# Design review: a minibinder for an isochorismatase-like protein

The target is an isochorismatase-like domain-containing protein from an Acidimicrobiaceae bacterium.

Target sequence: MLEKVSAEQYPWPIIGTFDIARCALLSIDFQVEYCAPDGYFADLGIDTAHIRSVLGPVAEVLETARSAGMLVVHTREGFRADLSDCPPTKVARAVERGHPMGREGRYGRLLVQGEPGWQIVDSVAPAPGEWVVDKPGQGAFYSTDLDLRLRNRGVDLLVIMGTTADCCVSSTIREANDRGYDCLVLTDCVADVSESRTDSTLDSFRINPLGTTAQRSVFLAALQ

Starting binder sequence: GLTKAQKIQRLEAMFAHAMSIIKRAVHREYKDGLITPEEEPQEVARHRAKDQAALAEQIRAVLA

The predicted pose of the binder on its target:
Amino acid sequence: MLEKVSAEQYPWPIIGTFDIARCALLSIDFQVEYCAPDGYFADLGIDTAHIRSVLGPVAEVLETARSAGMLVVHTREGFRADLSDCPPTKVARAVERGHPMGREGRYGRLLVQGEPGWQIVDSVAPAPGEWVVDKPGQGAFYSTDLDLRLRNRGVDLLVIMGTTADCCVSSTIREANDRGYDCLVLTDCVADVSESRTDSTLDSFRINPLGTTAQRSVFLAALQ
Amino acid sequence: GLTKAQKIQRLEAMFAHAMSIIKRAVHREYKDGLITPEEEPQEVARHRAKDQAALAEQIRAVLA
Repeated sequence: MLEKVSAEQYPWPIIGTFDIARCALLSIDFQVEYCAPDGYFADLGIDTAHIRSVLGPVAEVLETARSAGMLVVHTREGFRADLSDCPPTKVARAVERGHPMGREGRYGRLLVQGEPGWQIVDSVAPAPGEWVVDKPGQGAFYSTDLDLRLRNRGVDLLVIMGTTADCCVSSTIREANDRGYDCLVLTDCVADVSESRTDSTLDSFRINPLGTTAQRSVFLAALQ
Repeated sequence: GLTKAQKIQRLEAMFAHAMSIIKRAVHREYKDGLITPEEEPQEVARHRAKDQAALAEQIRAVLA
């Protein structure tokens, strides 16, 4: 077990030493509607292959974290069936894009809680006892009990995986930073809608270090 | 401490373990309809190539 991870911007964590008890692994929004070749993102004209390309690496990190006894947290973006928790501006933008929230589709009602499309893809699905955070926002802290539960657990270190890099991942990192969490972003376990957008988003965190970055192998080597 | 040879053996073991996990995950993607049966071996090969390149870099760092 290393004292610190040799991350790109600074040795992580910045305060103290790496201790699994301080840490949670966040797996953000690997949902069917975002990952499938025929789901919501595909309907928007997005080639989802880049998002799927991180699922193998994500599965590796999940399995290794579980074996090490690390807290694992999954998030899902989604809304009540009546969309009462979906901001009216998001509803209106989805209509403008031609794919209203809650619209019937191949995977059920778009991003409605309980529908097949809202679920996490099976290859990276939660295991028994892991936390699952259902969030109506892009960030994982807004309108959820995540901060409270992490604080009660003594967690102040977050290892970040997820999609999309510029949206739900970025929003979560910014919310976490404002709350004093020290984030380690696994660069080969985060995806946007293209490789260039992923690289651009990761570069923004490197320039303004709201956390630090590493390839998953660097982090996993620190986990005996 | 570990010798250079022992560090390299650990890196190689981690690579083999990672590939075992990734193969299972990619097979699950096929079973779930996320990729076709033709895409499954291609995706495994792509991951193997990326991880082999990363392993080679890590070994060079150990030997430096």

All structures and effects on binding described here are computational predictions, with no laboratory measurement behind them.

## Q58I

Q58I, in the binder's second helix, ranks worse than the starting design. Glutamine only grazes target S217, yet with isoleucine the binder cannot be placed reliably. So slight a contact does not explain the loss.

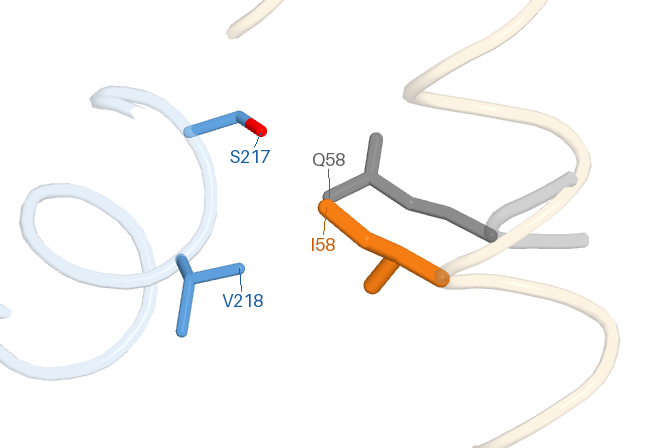
Q58I beside target S217 and V218, with the old side chain gray, the new one orange and target residues blue. These views use one predicted model apiece and draw its polar contacts as dashes; the discussion ignores those that don't recur across predictions.

## L34Q

With L34Q in the binder's loop, predicted binding is far weaker. Leucine rests against target A36 and V121, whereas the variant has no dependable pose. A polar amide probably suits this nonpolar patch poorly.

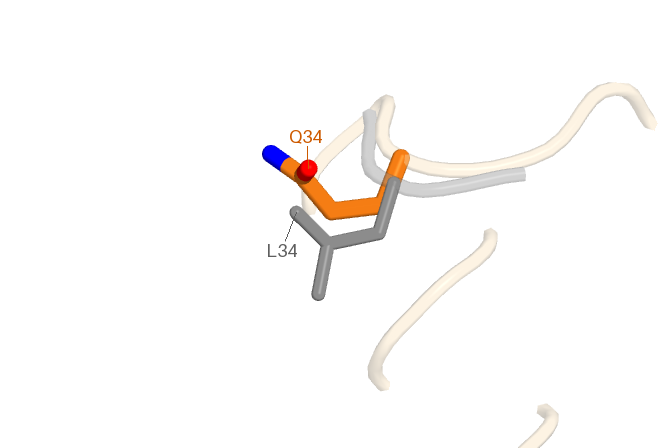
L34Q with the old binder laid onto the new pose, where no target residue is near enough to draw.

## I22N+L34F+Q58F

I22N+L34F+Q58F comes out far behind the start in the prediction. It alters both previous positions and I22, which lies against target G56 from the first helix. The resulting complex is uncertain, and no single substitution can be blamed.

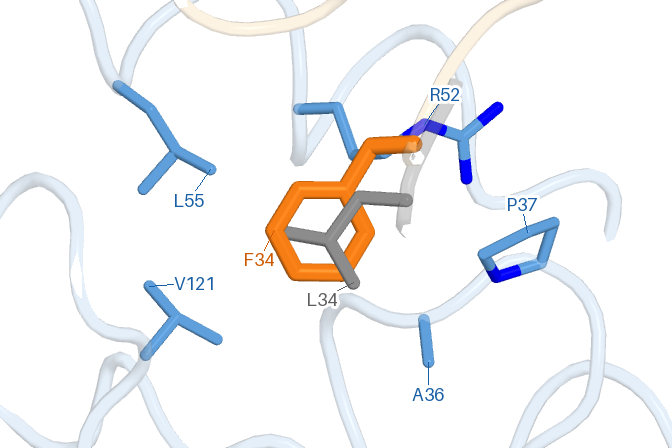
L34F among target A36, P37, R52, L55 and V121.

## H47Q

H47Q, in the second helix, ranks far better than the start and becomes the running best. Histidine and glutamine both pack against target P57, so the contacts leave the gain unexplained. A flexible, neutral amide may simply fit there more easily than a ring.

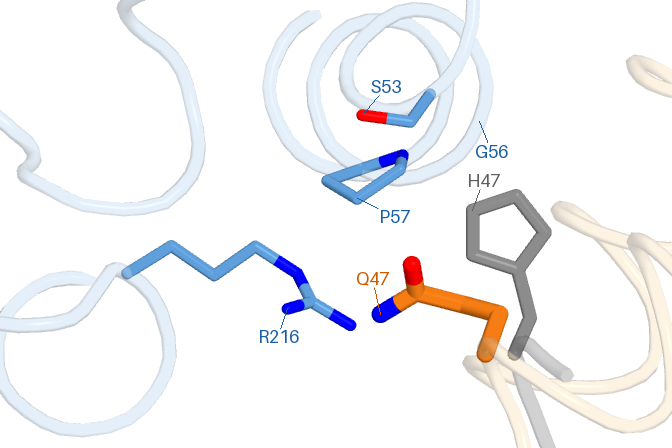
H47Q near target S53, G56, P57 and R216.

## E29S+D32R+Q58N

E29S+D32R+Q58N is predicted to be strongly deleterious relative to the running best. In the first helix, E29 leans on target L55 and D32 sits near the like-charged target D122; Q58 skims target S217 from the second. Arginine might be expected to relieve the repulsion, but no reliable pose emerges, and its effect cannot be separated from the shortening of the other side chains.

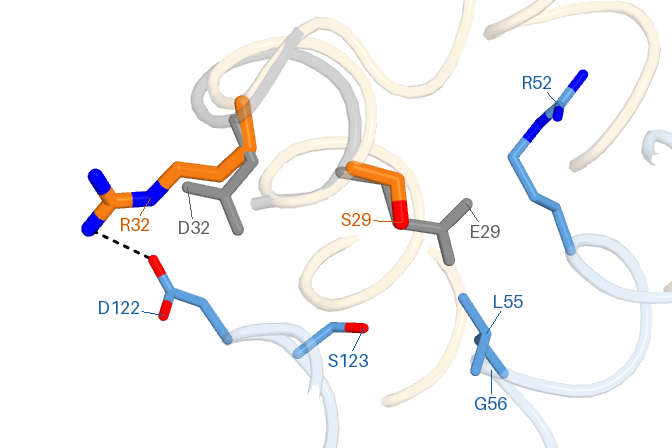
D32R and E29S with target R52, L55, G56, D122 and S123.

## A18N

A18N, in the first helix, ranks far worse. Alanine's methyl group sits against target E60, and with asparagine the binder's placement becomes uncertain. There may be too little room for a larger side chain.

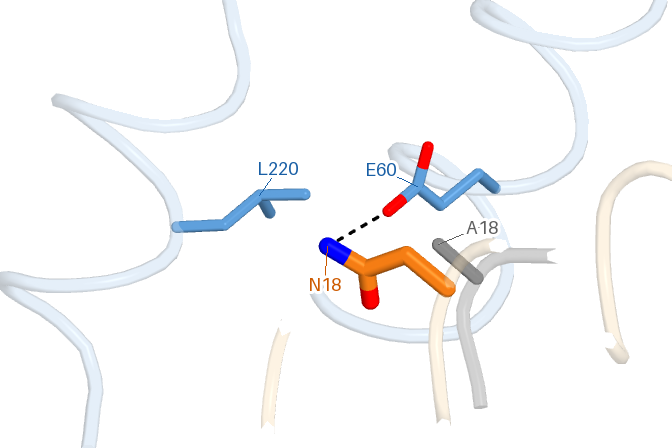
A18N beside target E60 and L220.

## Q47R

Predicted binding is far weaker with Q47R. The second-helix glutamine packs against target P57, while the arginine variant finds no convincing position. Extra length or positive charge near target R216 could be responsible.

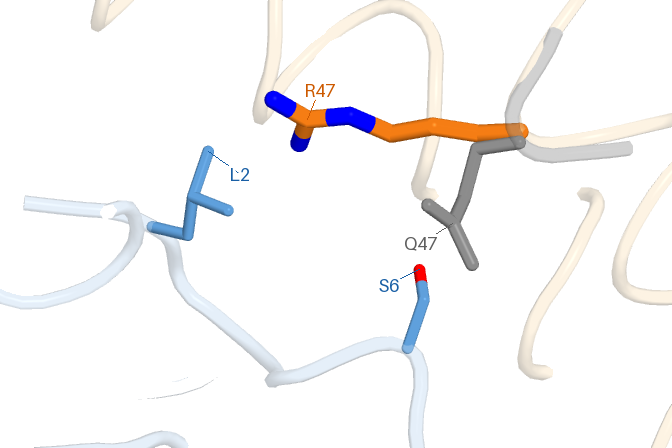
Q47R with the old binder laid onto the new pose, showing target L2 and S6.

## L34W

L34W comes out ahead in the prediction and joins H47Q in the running best. Tryptophan keeps the loop's contacts with target A36 and V121 and also reaches C35, P37 and R52, suggesting that its broad ring covers the patch more fully.

Other contacts shift too. Binder E29 leaves target L55 for a salt bridge with R52, binder I22 takes over from Q47 against target P57, and binder R28 loses its packing against target S123.

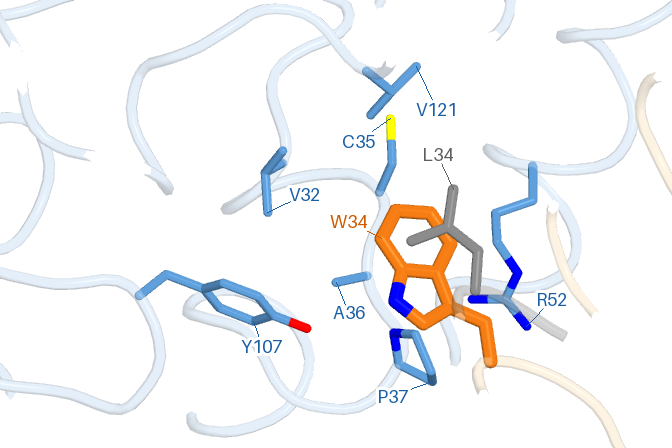
L34W among target C35, A36, P37, R52 and V121.

## E29M

E29M, in the first helix, ranks worse than the running best. Methionine packs against target R52 and L55 but cannot keep glutamate's salt bridge to R52. With W34 in the binder's loop, that charge pair may be worth more than the added nonpolar contact.

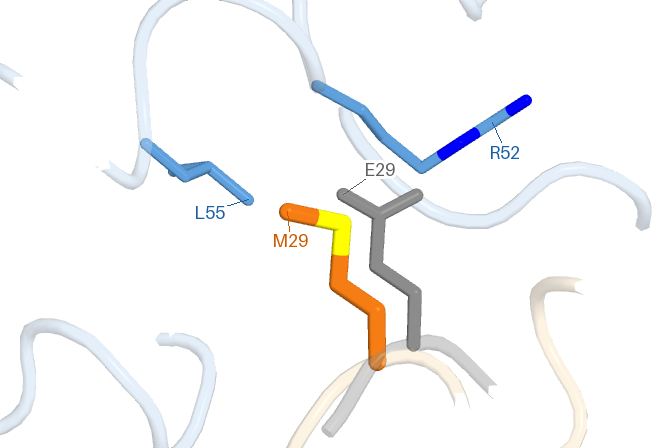
E29M beside target R52 and L55.

## I22L+E43L+A54M

I22L+E43L+A54M falls far behind in the prediction. Binder I22 packs against target G56 and P57, whereas leucine only brushes G56. In the second helix, L43 loses glutamate's faint contact with target S53. Binder A54 had grazed target Q215; methionine instead settles against target S217, which loses its hydrogen bond with binder Q58. Looser packing and the missing bond are plausible causes, though neither is isolated.

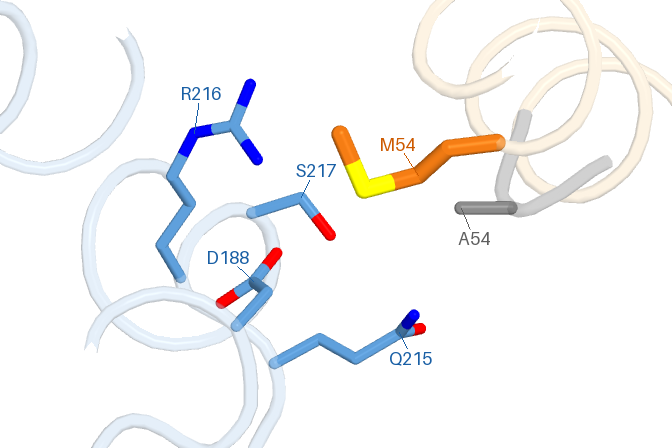
A54M near target D188, Q215, R216 and S217.

## A18E

A18E is predicted to be strongly deleterious. Glutamate gains a salt bridge to target R216, but it also presses a negative charge against target E60, where alanine offered only a methyl group. Since neutral asparagine also fares badly, crowding is the likelier common cause, perhaps compounded here by repulsion.

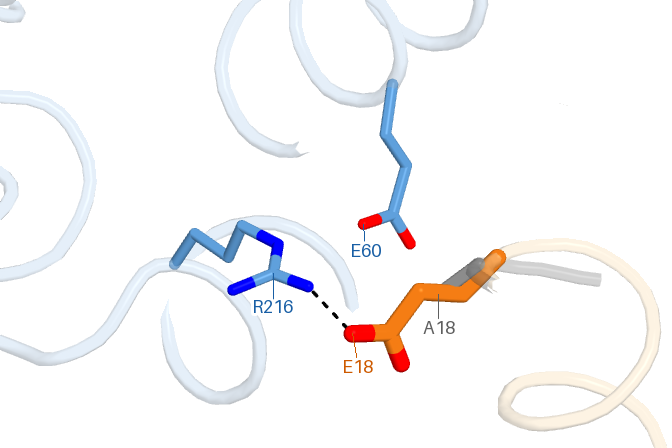
A18E with target E60 and R216.

## I22T+R28Y+A54L

I22T+R28Y+A54L ranks far worse. Threonine shrinks the side chain resting on target G56 and P57, tyrosine removes the first-helix charge that pairs with target D122, and leucine adds bulk near target Q215. The modelled complex is too uncertain to show which matters most.

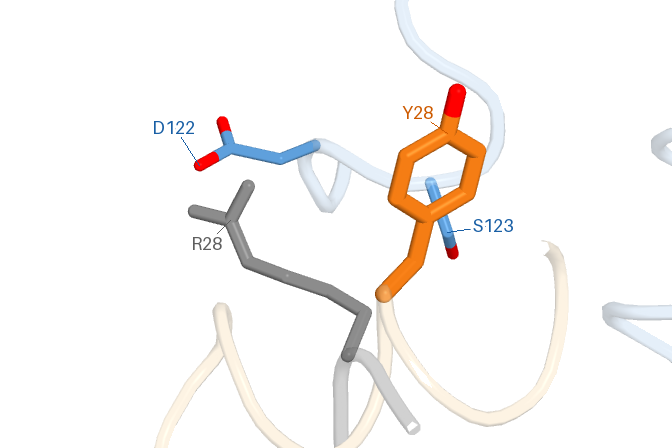
R28Y beside target D122 and S123.

## D51W

With D51W in the second helix, predicted binding is far weaker. Tryptophan packs against target P57, D188 and R216, but aspartate's salt bridge to R216 is gone. The added surface apparently cannot replace that charge pair.

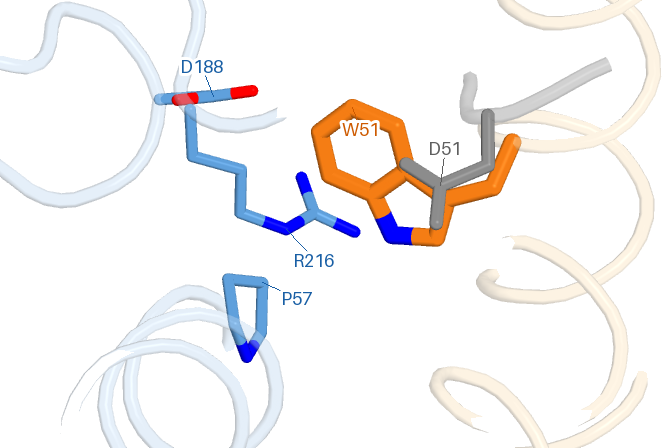
D51W among target P57, D188 and R216.

## A18G+E29M+W34L

A18G+E29M+W34L ranks better and becomes the running best, with H47Q retained. Glycine reduces alanine's packing against target E60 to a light touch. Binder M29 gives up the salt bridge and packs against target R52 and L55. The restored L34 covers less than tryptophan, keeping target A36 and V121, and makes a backbone hydrogen bond to target R52. Binder D32 and R46 also gain hydrogen bonds to the target backbone at D122 and S53, respectively.

E29M alone ranks worse and W34L reverses an earlier gain, so the outcome may depend on context. Glycine might let the first helix settle more comfortably, or methionine might suit leucine better than tryptophan as a neighbour. No variant separates these explanations.

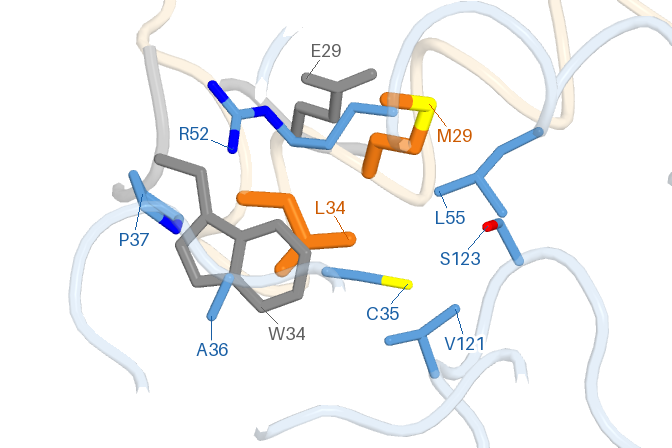
W34L and E29M with target A36, P37, R52, L55 and V121.

## I22Y+E43H+R46P

I22Y+E43H+R46P comes out far behind the running best in the prediction. Beforehand, binder I22 lies on target G56, E43 skims target R52 and S53, and R46 hydrogen-bonds to the backbone of target S53. The variant has no trustworthy pose. Proline may disrupt the second helix and tyrosine may be too bulky, but their shares in the loss are unknown.

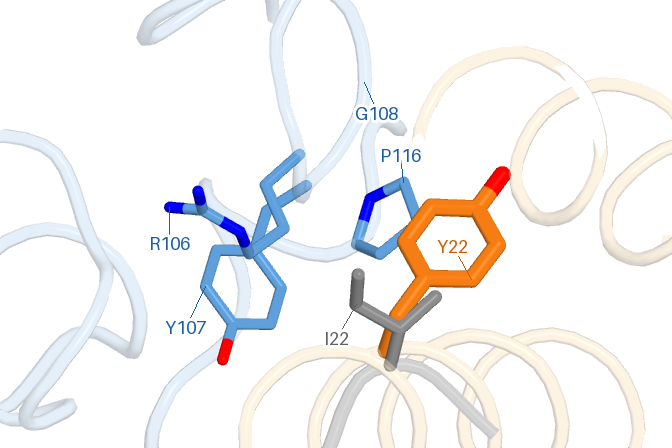
I22Y with the old binder laid onto the new pose, showing target R106, Y107, G108 and P116.

## H17N+G18K+R46H

H17N+G18K+R46H ranks far worse. Position 17, in the first helix, makes no lasting target contact before or after. Lysine packs against target E60 but brings positive charge near target R216, and histidine loses arginine's hold on target S53. Binder M14 also comes away from target L220 and A221. This fits crowding at position 18 without proving it.

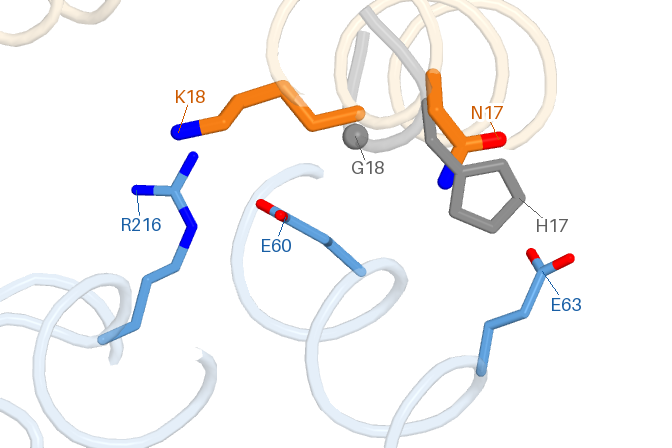
G18K and H17N near target E60, E63 and R216.

## R24K

R24K, in the first helix, is predicted to be neutral and is not carried forward. Arginine forms a salt bridge with target E63, while lysine keeps the charge without any steady contact. That particular bridge seems to contribute little.

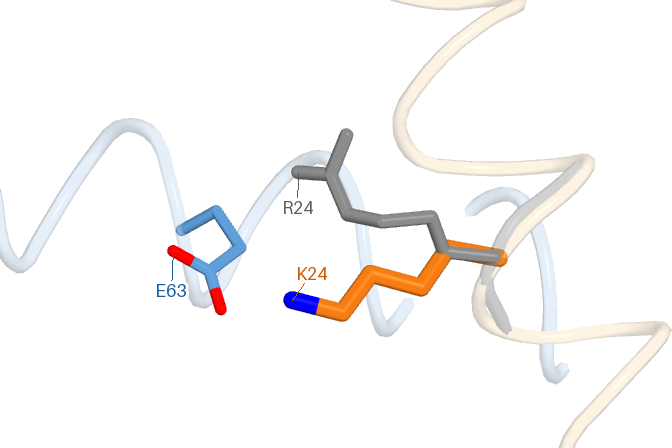
R24K beside target E63.

## A18G+E29M+H47Q

The best design overall carries A18G+E29M+H47Q. It ranks far better than the start, and its interface is predicted with confidence.

Final binder sequence: GLTKAQKIQRLEAMFAHGMSIIKRAVHRMYKDGLITPEEEPQEVARQRAKDQAALAEQIRAVLA

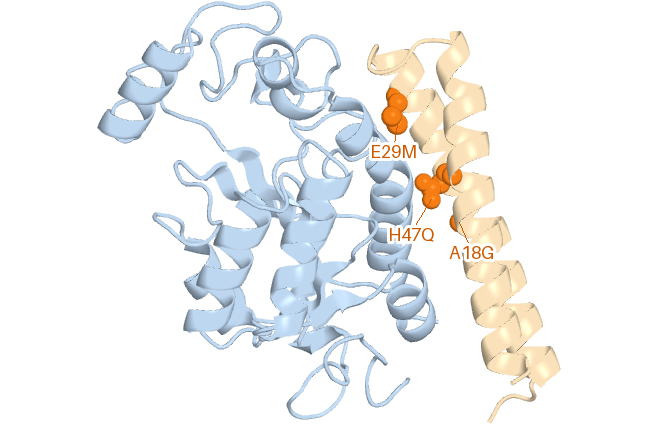
The whole final complex, with the target pale blue, the binder pale orange and the A18G, E29M and H47Q positions as orange spheres.

## What this target wants from a binder

The predictions favor a first helix that lays nonpolar side chains along the target: M14 on target L220, A221 and Q224, I21 on target E60 and E63, I22 on target G56, and M29 on target R52 and L55. Methionine at 29 comes out ahead only together with G18 and L34. Position 18 does best when tiny, as glycine or alanine. In the loop, position 34 favors a hydrophobic residue, leucine or tryptophan, over target A36 and V121.

Polar contacts complete the modelled interface. Binder Q47 is preferred to histidine or arginine beside target P57, and an acid at 51 pairs with target R216. Binder R28 and D32 engage target D122, and binder R46 bonds to the backbone of target S53, although none of these three is varied alone. Position 24 accepts arginine or lysine.

The predictions argue against larger side chains at 18, glutamine at 34, arginine at 47 and trading the salt bridge at 51 for aromatic bulk. Keeping I22 and Q58 is also prudent: every variant that replaces either ranks worse, though only Q58I is tested by itself.